# A Greasy Strand Among Charges: A Minibinder for a PEP-Utilising Mobile Domain

How does a small protein hold a surface that is oily in one place and charged almost everywhere around it? The target is the PEP-utilising enzyme mobile domain-containing protein from the Patescibacteria group, possibly one domain of a longer chain. Its site offers nonpolar side chains on strands, chiefly Leu16, Cys18 and Met92. Around them lie acids (Glu31, Glu32, Asp91, Glu94, Asp106) and bases (Lys88, Arg103, Lys104), with Ala27 and His28 on a nearby helix.

Target sequence: MQFKGISACPGKASGLVCIINHTDQFAHCTEENIVLLNQVKPNAALAKKVKAILAVHGGVTSHAAIVARENNKPAIVGLSEEILWKIKNGDMVEVDAEKGIVRKID

The binder is a 74-residue minibinder. Helix 1 and helix 2, with the short loop between them, face the target, while helix 3 has no listed contact.

Starting binder sequence: NQQQQQQLSPAQAEVQLQMIERAARNADKMPKRMRGSFERMKERLGRQIYQNPQLRRFREAFGEASAEYDRRLQ

Folding the sequences together gives this model.
């Protein structure tokens, strides 16, 4: 199962998804996670910690895209809210940020 | 001054344990390149759970998830 978005910063990563709906959830994620932001602005600390940044909505000038590029973190923005219905915390994903593709491993 | 510890709250530990449990149940589908990353997460969470008395209640579930991971990789 794949999801397409807008490449914000190139790179590849794989790992477990950590979904963030509020800023108080940043500590749920570890350095081995790929973070999925549900309309939450990341900070530099989160961006440096995680393996990749995925964001629901937004474009190449969004705060998530800017923070990702500033930290050289693979990132995809502009993802449809549909991804939140189909991906759960701890799901395995592969990210190809250059192609703007997130692949869920079932 | 208060003791400065980089420790998980019970709520944070529960979320991380749920991630480990979910991935462990699907470990037979885990790409080889993800195993190192997952095992580092598991090891880090295990240290938190066994070193922090406030997280003692998670020890059994953590042990079960770790055993499931090993079984799935057989």
């Amino acid at each position: 199962m794949q999801f397409k978005g807008i490449s914000a910063c190139p790179g590849k990563a794989s790992g477990l998804v950590c979904i963030i709906n509020h800023t108080d959830q940043f500590a749920h994620c570890t350095e081995e996670n790929i973070v999925l932001l549900n309309q939450v602005k990341p900070n530099a600390a989160l961006a440096k910690k995680v393996k990749a940044i995925l964001a629901v909505h937004g474009g190449v000038t969004s705060h998530a895209a800017i923070v990702a590029r500033e930290n050289n973190k693979p990132a995809i923005v502009g993802l449809s809210e549909e991804i939140l219905w189909k991906i759960k915390n701890g799901d395995m994903v592969e990210v190809d940020a250059e192609k703007g593709i997130v692949r869920k491993i079932d | 001054n208060q003791q400065q510890q980089q420790q998980l709250s019970p709520a944070q530990a529960e979320v991380q344990l749920q991630m480990i449990e979910r991935a462990a149940r699907n470990a037979d589908k885990m790409p080889k390149r993800m195993r190192g990353s997952f095992e580092r997460m598991k090891e880090r969470l295990g240290r938190q759970i066994y070193q922090n008395p406030q997280l003692r209640r998670f020890r059994e579930a953590f042990g079960e998830a770790s055993a499931e991971y090993d079984r799935r990789l057989q």

Structures and outcomes alike are computed; nobody has measured whether any of these designs binds. Each round alters the template, meaning the best design so far, and a variant replaces it only by scoring above it.

## M30E

Met30 sits in the loop between helices 1 and 2. What happens when glutamate takes its place?

M30E scores far below the template, which stays as it is. Met30 rests against the target's Met92, a contact between two nonpolar side chains. With Glu30 the model finds no placement of the binder it can trust, so no new contacts can be read. A likely reason is that a charged group is a poor partner for Met92.

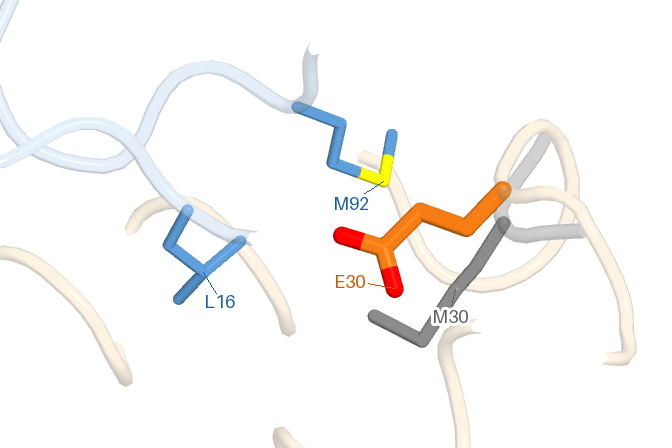
Close-up of M30E laid onto the earlier design's pose, with the old side chain gray, the new one orange and the target's Leu16 and Met92 blue. Throughout, dashed lines are the polar contacts of just the one model drawn; only those that persist from model to model count as bonds in the text.

## F62Y

Phe62 is on helix 3, away from the target. Does adding a hydroxyl group to its ring matter?

The substitution F62Y falls far below the template, which is kept. Phe62 has no lasting contact with the target, and the predicted pose becomes unreliable with Tyr62. The interface cannot explain this. Perhaps the added polar group disturbs the binder's own packing, but the contacts do not test that idea.

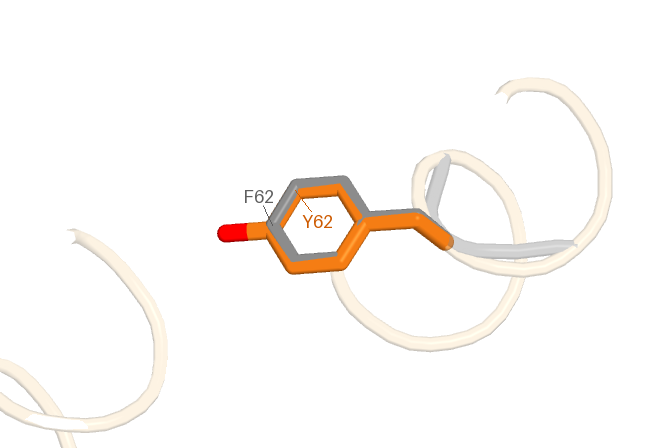
Close-up of F62Y laid onto the earlier design's pose, with no target residue near enough to be drawn.

## M19F

Met19 lies on the target-facing side of helix 1. Can phenylalanine, also nonpolar, stand in for it?

M19F scores far below the template, so Met19 remains. It touches the target's Cys18, Asn89 and Gly90, and with Phe19 the binder's placement is no longer dependable. Since both side chains are nonpolar, the difference may lie in shape: a rigid ring replaces a slim, flexible chain.

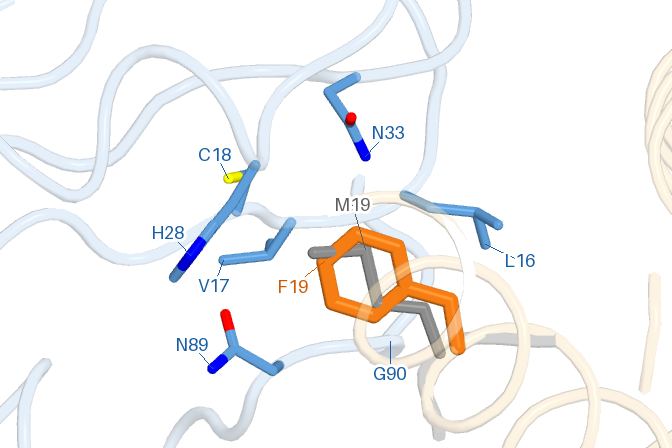
Close-up of M19F with the target's Leu16, Val17, Cys18, His28, Asn33, Asn89 and Gly90.

## L8F/F38Y/R40F

This round joins three substitutions: L8F in the loop before helix 1, and F38Y and R40F on helix 2. How does the trio fare?

It lands far below the template, which carries on unchanged. Leu8 only grazes the target's Ala27, Phe38 sits against Leu16, and Arg40 contacts Glu32 and forms a salt bridge with it. The trio yields no trustworthy pose. Phenylalanine cannot supply Arg40's positive charge, which may contribute, but the round cannot divide the blame.

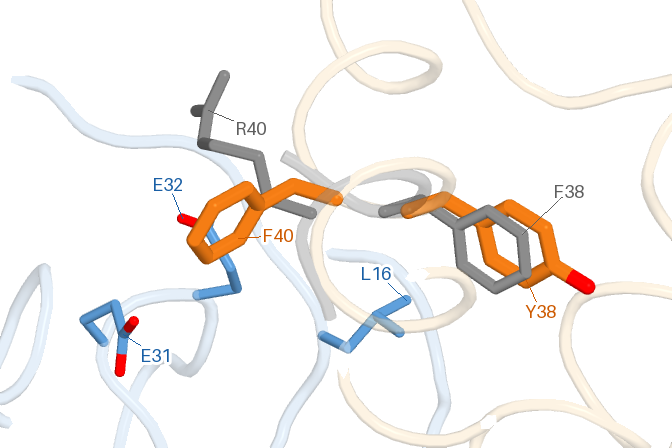
Close-up of R40F and F38Y with the target's Leu16, Glu31 and Glu32.

## M34D

Met34 is near the start of helix 2. What does an aspartate do there?

M34D scores below the template, a plain loss rather than a large one, and is not carried forward. Met34 touches the target's Ser14, Gly15 and Met92. Asp34 keeps Met92 and gains a hydrogen bond to Ser14, but its contact with Gly15 is gone. The new bond evidently does not make up the difference in the prediction, perhaps because a charged side chain now sits beside nonpolar Met92.

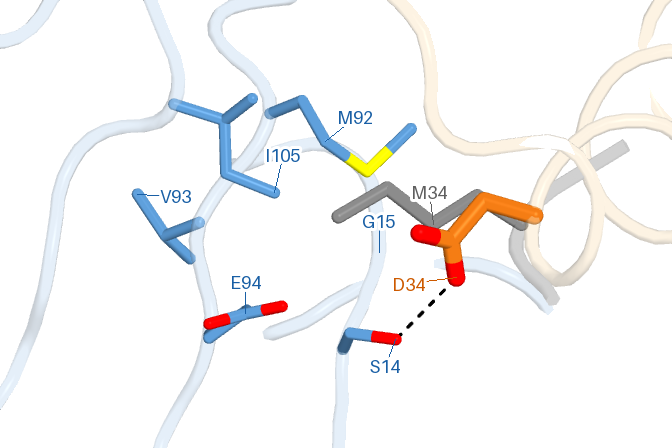
Close-up of M34D with the target's Ser14, Gly15, Met92, Val93, Glu94 and Ile105.

## Q5G/Q7R/Q12N

Two substitutions, Q5G and Q7R, fall in the loop before helix 1; the third, Q12N, is on helix 1. What do they do together?

The trio scores above the template and becomes the new one. Positions 5 and 7 touch nothing on the target before or after. Asn12 keeps Gln12's contacts with Ala27 and His28 and adds a hydrogen bond to His28, while Gln16 loses its hydrogen bond to the backbone of His28. Asn12's shorter polar side chain may suit this spot, though the gain belongs to the set and not demonstrably to Q12N.

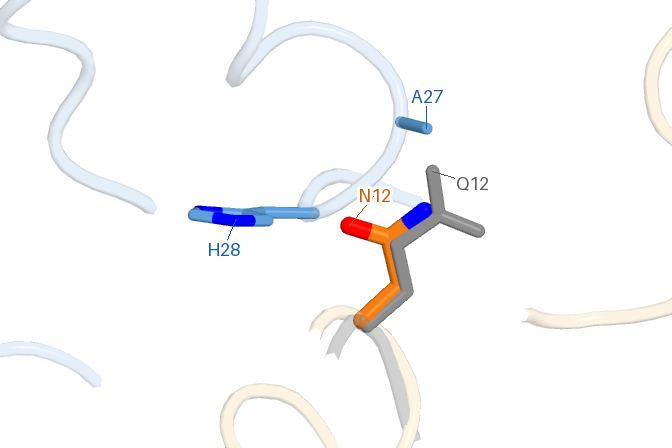
Close-up of Q12N with the target's Ala27 and His28.

## M30F/M34S/F38K

Here M30F changes the loop between helices 1 and 2, while M34S and F38K change helix 2. Can the site accept all three?

The combination scores far below the template, which is retained. Met30 meets Met92, Met34 meets Ser14, Gly15 and Met92, and Phe38 meets Leu16; the variant gives no reliable pose in their place. Serine and lysine bring polarity or charge to places with nonpolar neighbors, a plausible cost. M30F keeps a nonpolar side chain, and its share of the loss is unknown.

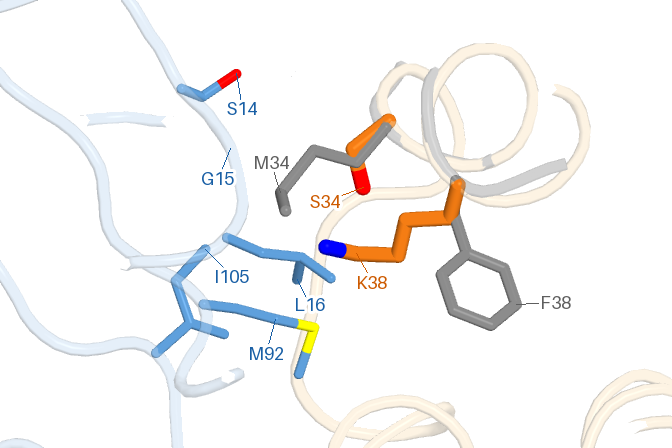
Close-up of M34S and F38K laid onto the earlier design's pose, with the target's Ser14, Gly15, Leu16, Met92 and Ile105.

## Q16D/R22Y/F38V

Q16D and R22Y alter helix 1, and F38V alters helix 2. What becomes of the interface?

This variant ends far below the template and is dropped. Gln16's side chain hydrogen-bonds to the backbone of the target's Ala27. Arg22 forms a salt bridge with Asp91 and touches Lys88 and Gly90, despite like charges on Lys88 and Lys104 nearby. Phe38 covers Leu16. The pose is lost to confidence, so replacements cannot be judged one by one; tyrosine's inability to pair with Asp91 as arginine does is one possible factor.

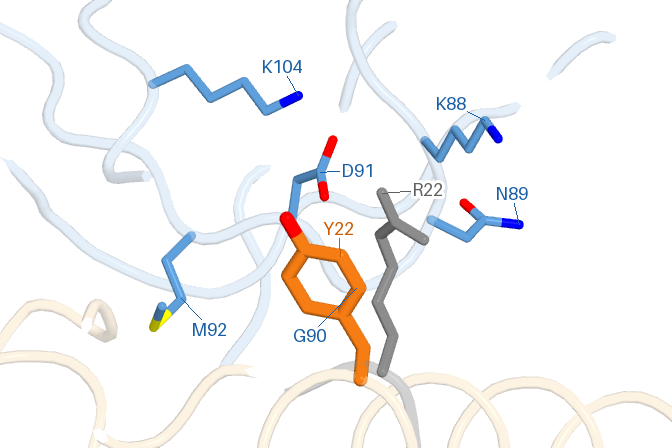
Close-up of R22Y laid onto the earlier design's pose, with the target's Lys88, Asn89, Gly90, Asp91, Met92 and Lys104.

## M19L

Helix 1 again: does leucine, closer to methionine in size than phenylalanine is, serve at position 19?

M19L scores far below the template, and Met19 stays. The methionine's contacts are with Cys18, Asn89 and Gly90, and Leu19 leaves the model without a convincing pose. Nonpolar character alone therefore seems insufficient here. Leucine is shorter and branched, so the site may depend on methionine's longer, more flexible shape.

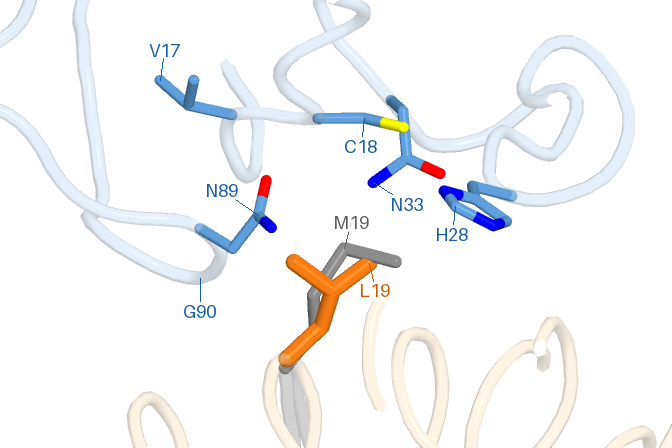
Close-up of M19L with the target's Val17, Cys18, His28, Asn33, Asn89 and Gly90.

## R40Y

Arg40 is on helix 2. Could tyrosine, aromatic but able to hydrogen-bond, do its work?

R40Y scores below the template, a plain step down, and Arg40 is kept. Arginine contacts the target's Glu32 and forms a salt bridge with it. Tyr40 touches both Glu31 and Glu32 and hydrogen-bonds to Glu31, while the binder's Met41 gains contact with Leu16. More contacts are listed, yet the result is poorer, probably because uncharged tyrosine cannot replace the salt bridge.

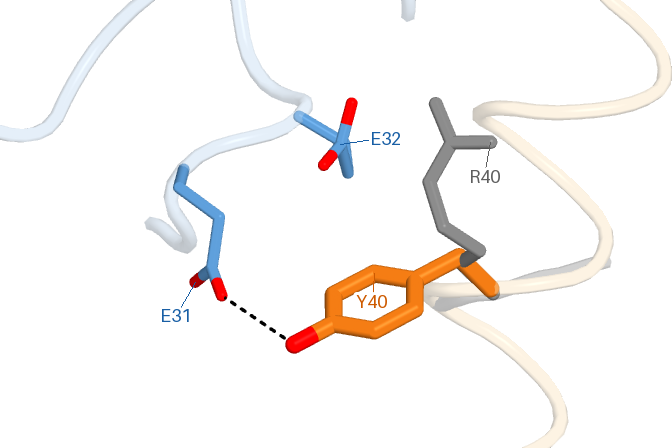
Close-up of R40Y with the target's Glu31 and Glu32.

## F38Y

Phe38 on helix 2 now changes to tyrosine alone. What difference does one hydroxyl group make?

F38Y scores above the template and is carried forward. Before and after, the side chain lies against the target's Leu16, and no new partner appears for the hydroxyl. Keeping the aromatic ring plausibly preserves that contact, but the listed contacts do not show where the improvement comes from. The same substitution was part of the losing L8F/F38Y/R40F trio, so it is unlikely to have been the main fault there.

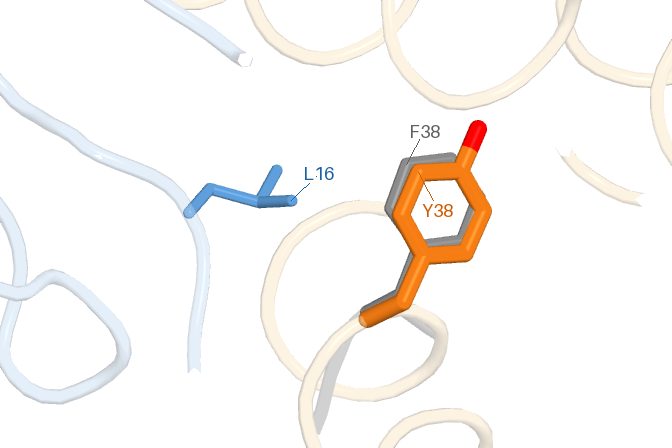
Close-up of F38Y with the target's Leu16.

## K42M

Lys42 is on helix 2 but has no steady partner on the target. Is it free to become methionine?

K42M scores far below the template, which is unchanged. There is no target contact to lose, yet the predicted pose becomes untrustworthy. The interface offers no explanation. Swapping a charged side chain for a nonpolar one may affect the binder's folding or solubility, but that remains a guess.

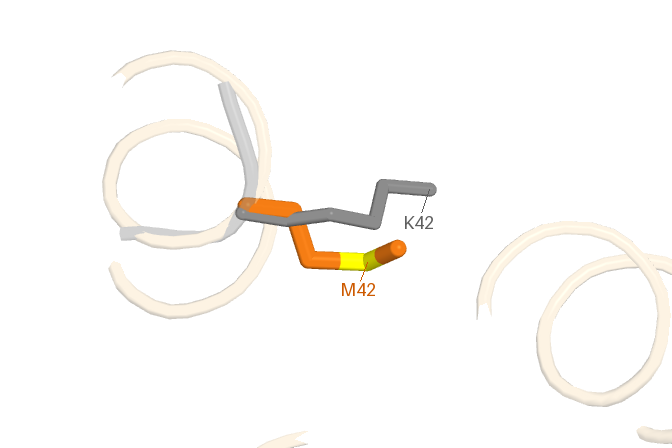
Close-up of K42M laid onto the earlier design's pose, with no target residue near enough to be drawn.

## N12L/M30F/R44Q

N12L is on helix 1, M30F in the loop that follows it, and R44Q on helix 2. How do they do as a group?

The group scores far below the template and goes no further. Asn12 touches the target's Ala27, Met30 touches Met92, and Arg44 forms a salt bridge with Glu31. None of these can be followed into the variant, whose pose is not dependable. Glutamine has no charge with which to keep the Glu31 salt bridge, a likely cost, though the three effects cannot be separated.

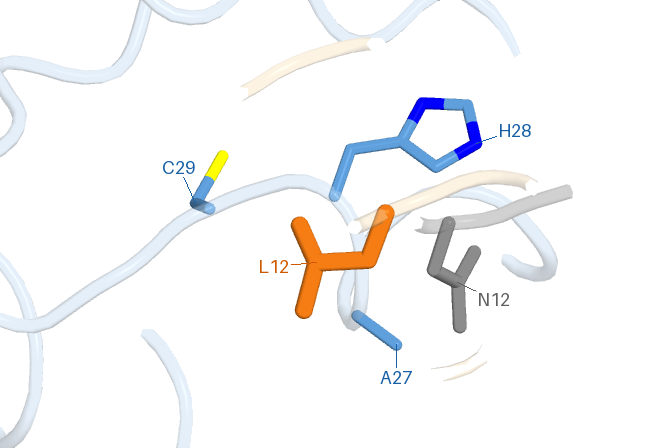
Close-up of N12L laid onto the earlier design's pose, with the target's Ala27, His28 and Cys29.

## N12S/M19A/Y38L

N12S and M19A shorten two side chains on helix 1, and Y38L removes an aromatic ring from helix 2. What does the prediction make of them?

It puts the variant far below the template, which stands. Asn12 contacts Ala27, Met19 contacts Cys18, Asn89 and Gly90, and Tyr38 contacts Leu16. With all three replaced, no credible pose remains. Alanine is much smaller than methionine and probably fills less of the space at position 19, but the other two changes may matter as well.

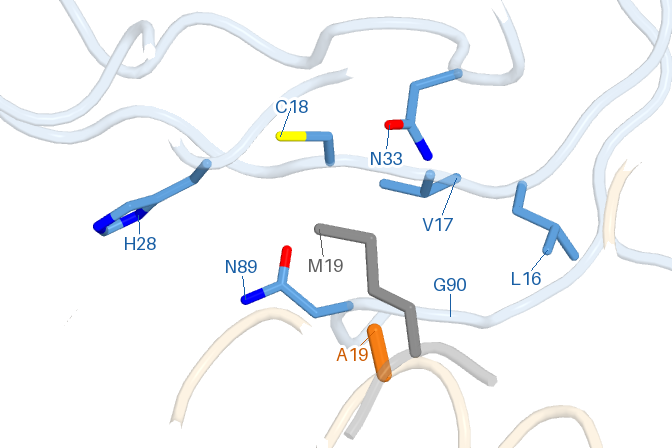
Close-up of M19A with the target's Leu16, Val17, Cys18, His28, Asn33, Asn89 and Gly90.

## M19D

Position 19 on helix 1 now receives an acid, with nothing else altered. Does the site take it?

M19D scores far below the template, so methionine holds its place. The contacts at stake are again Cys18, Asn89 and Gly90, and the model cannot position the Asp19 variant with confidence. Aspartate is both shorter than methionine and charged, and either property could cost the nonpolar contact with Cys18.

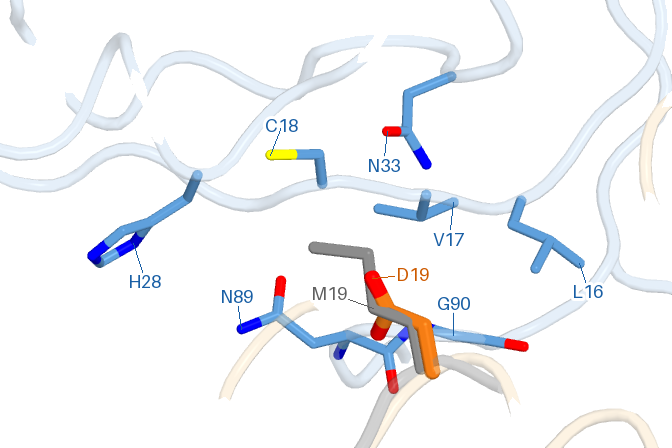
Close-up of M19D laid onto the earlier design's pose, with the target's Leu16, Val17, Cys18, His28, Asn33, Asn89 and Gly90.

## M30L

In the loop between helices 1 and 2, M30L exchanges one nonpolar side chain for another. Are they equivalent?

M30L scores far below the template, and Met30 remains. Yet Leu30 still touches the target's Met92, and Ser37 even gains a side-chain hydrogen bond to the backbone of Glu32. The contacts therefore do not account for the size of the loss. A subtle preference for methionine's unbranched shape is possible, but unproven.

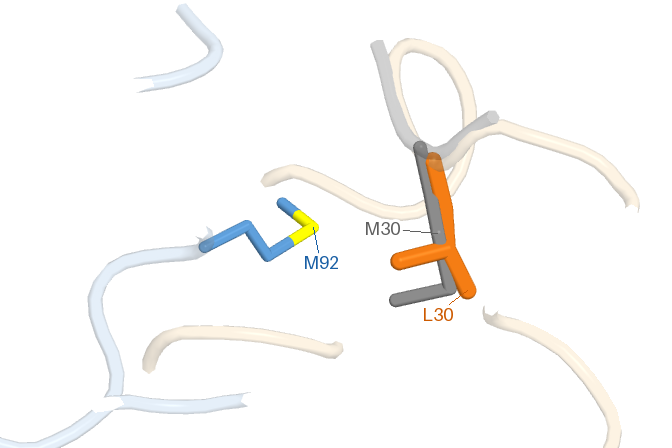
Close-up of M30L with the target's Met92.

## K29P

Lys29 is at the end of helix 1. What if proline, rigid and uncharged, replaces it?

K29P scores below the template, a plain loss, and is set aside. Lys29's contact with the target's Asp106 disappears. Elsewhere the binder's Pro31 gains Met92, Arg33 gains packing against Glu94, and Met34 gains Ile105. These additions do not offset the change in the prediction; losing a positive charge beside Asp106 is a reasonable explanation.

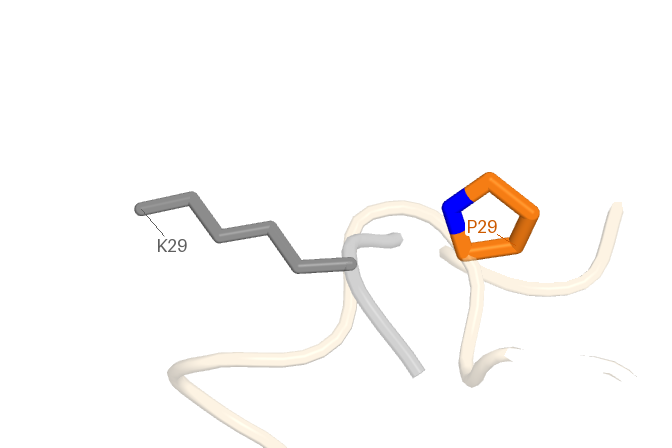
Close-up of K29P, with the old binder laid onto the new pose and no target residue near enough to be drawn.

## D70S

Asp70 is on helix 3, without a target contact. Does replacing its charge with a small polar group change anything?

D70S scores above the template and takes its place. Neither Asp70 nor Ser70 has a steady contact with the target, so the interface does not explain the gain. An effect within the binder, or from removing a negative charge, is conceivable but untested.

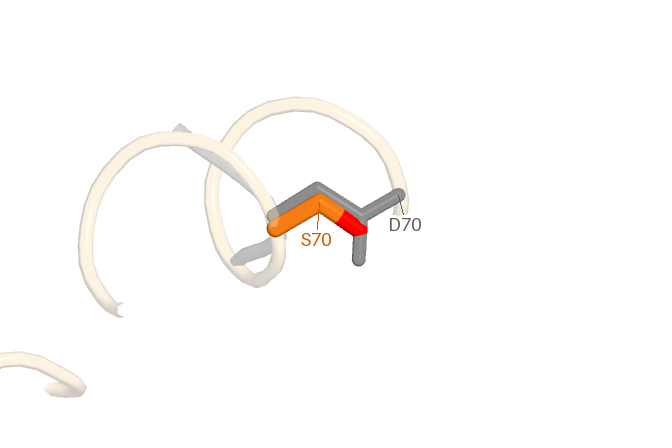
Close-up of D70S, with no target residue near enough to be drawn.

## The design that stands at the end

The best design overall is the last template, carrying Q5G, Q7R, Q12N, F38Y and D70S. It scores far above the starting design, and its interface is predicted with confidence.

Final binder sequence: NQQQGQRLSPANAEVQLQMIERAARNADKMPKRMRGSYERMKERLGRQIYQNPQLRRFREAFGEASAEYSRRLQ

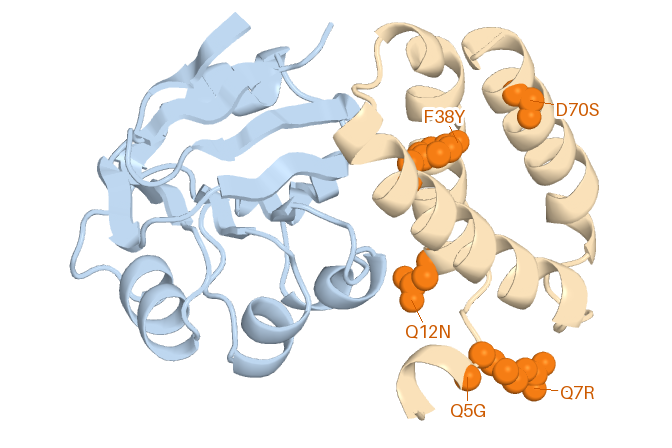
The whole final complex, with the target pale blue, the binder pale orange and the side chains that differ from the start shown as orange spheres.

## What this target wants from a binder

The predictions favor methionine at positions 19 and 30. At 19, phenylalanine, leucine and aspartate each fail alone, and alanine fails in company; at 30, glutamate and leucine fail alone, and phenylalanine only in combinations. Being nonpolar is not enough at either place. Methionine is also preferred to aspartate at 34, beside Ser14, Gly15 and Met92, while serine there was tried only among other changes.

Against Leu16, position 38 favors an aromatic ring, with tyrosine above phenylalanine. Lysine, valine and leucine appear only in losing combinations, so the case against them is weaker.

Around this nonpolar center, the predictions favor positive charge facing the target's acids: Arg40 toward Glu32 and Lys29 near Asp106, each supported by a single substitution. Arg22 with Asp91 and Arg44 with Glu31 fit the same pattern but were changed only in groups, and Arg33 with Glu94 was never changed. At position 12, a small polar asparagine near Ala27 and His28 belongs to a winning set, without separate proof.

What to avoid, then, is acid beside Met92, loss of a positive charge facing an acid, and the assumption that similar nonpolar side chains are interchangeable. Nor are positions without target contacts free to vary: F62Y and K42M cost a great deal in the predictions, while D70S helps, and the interface explains none of them.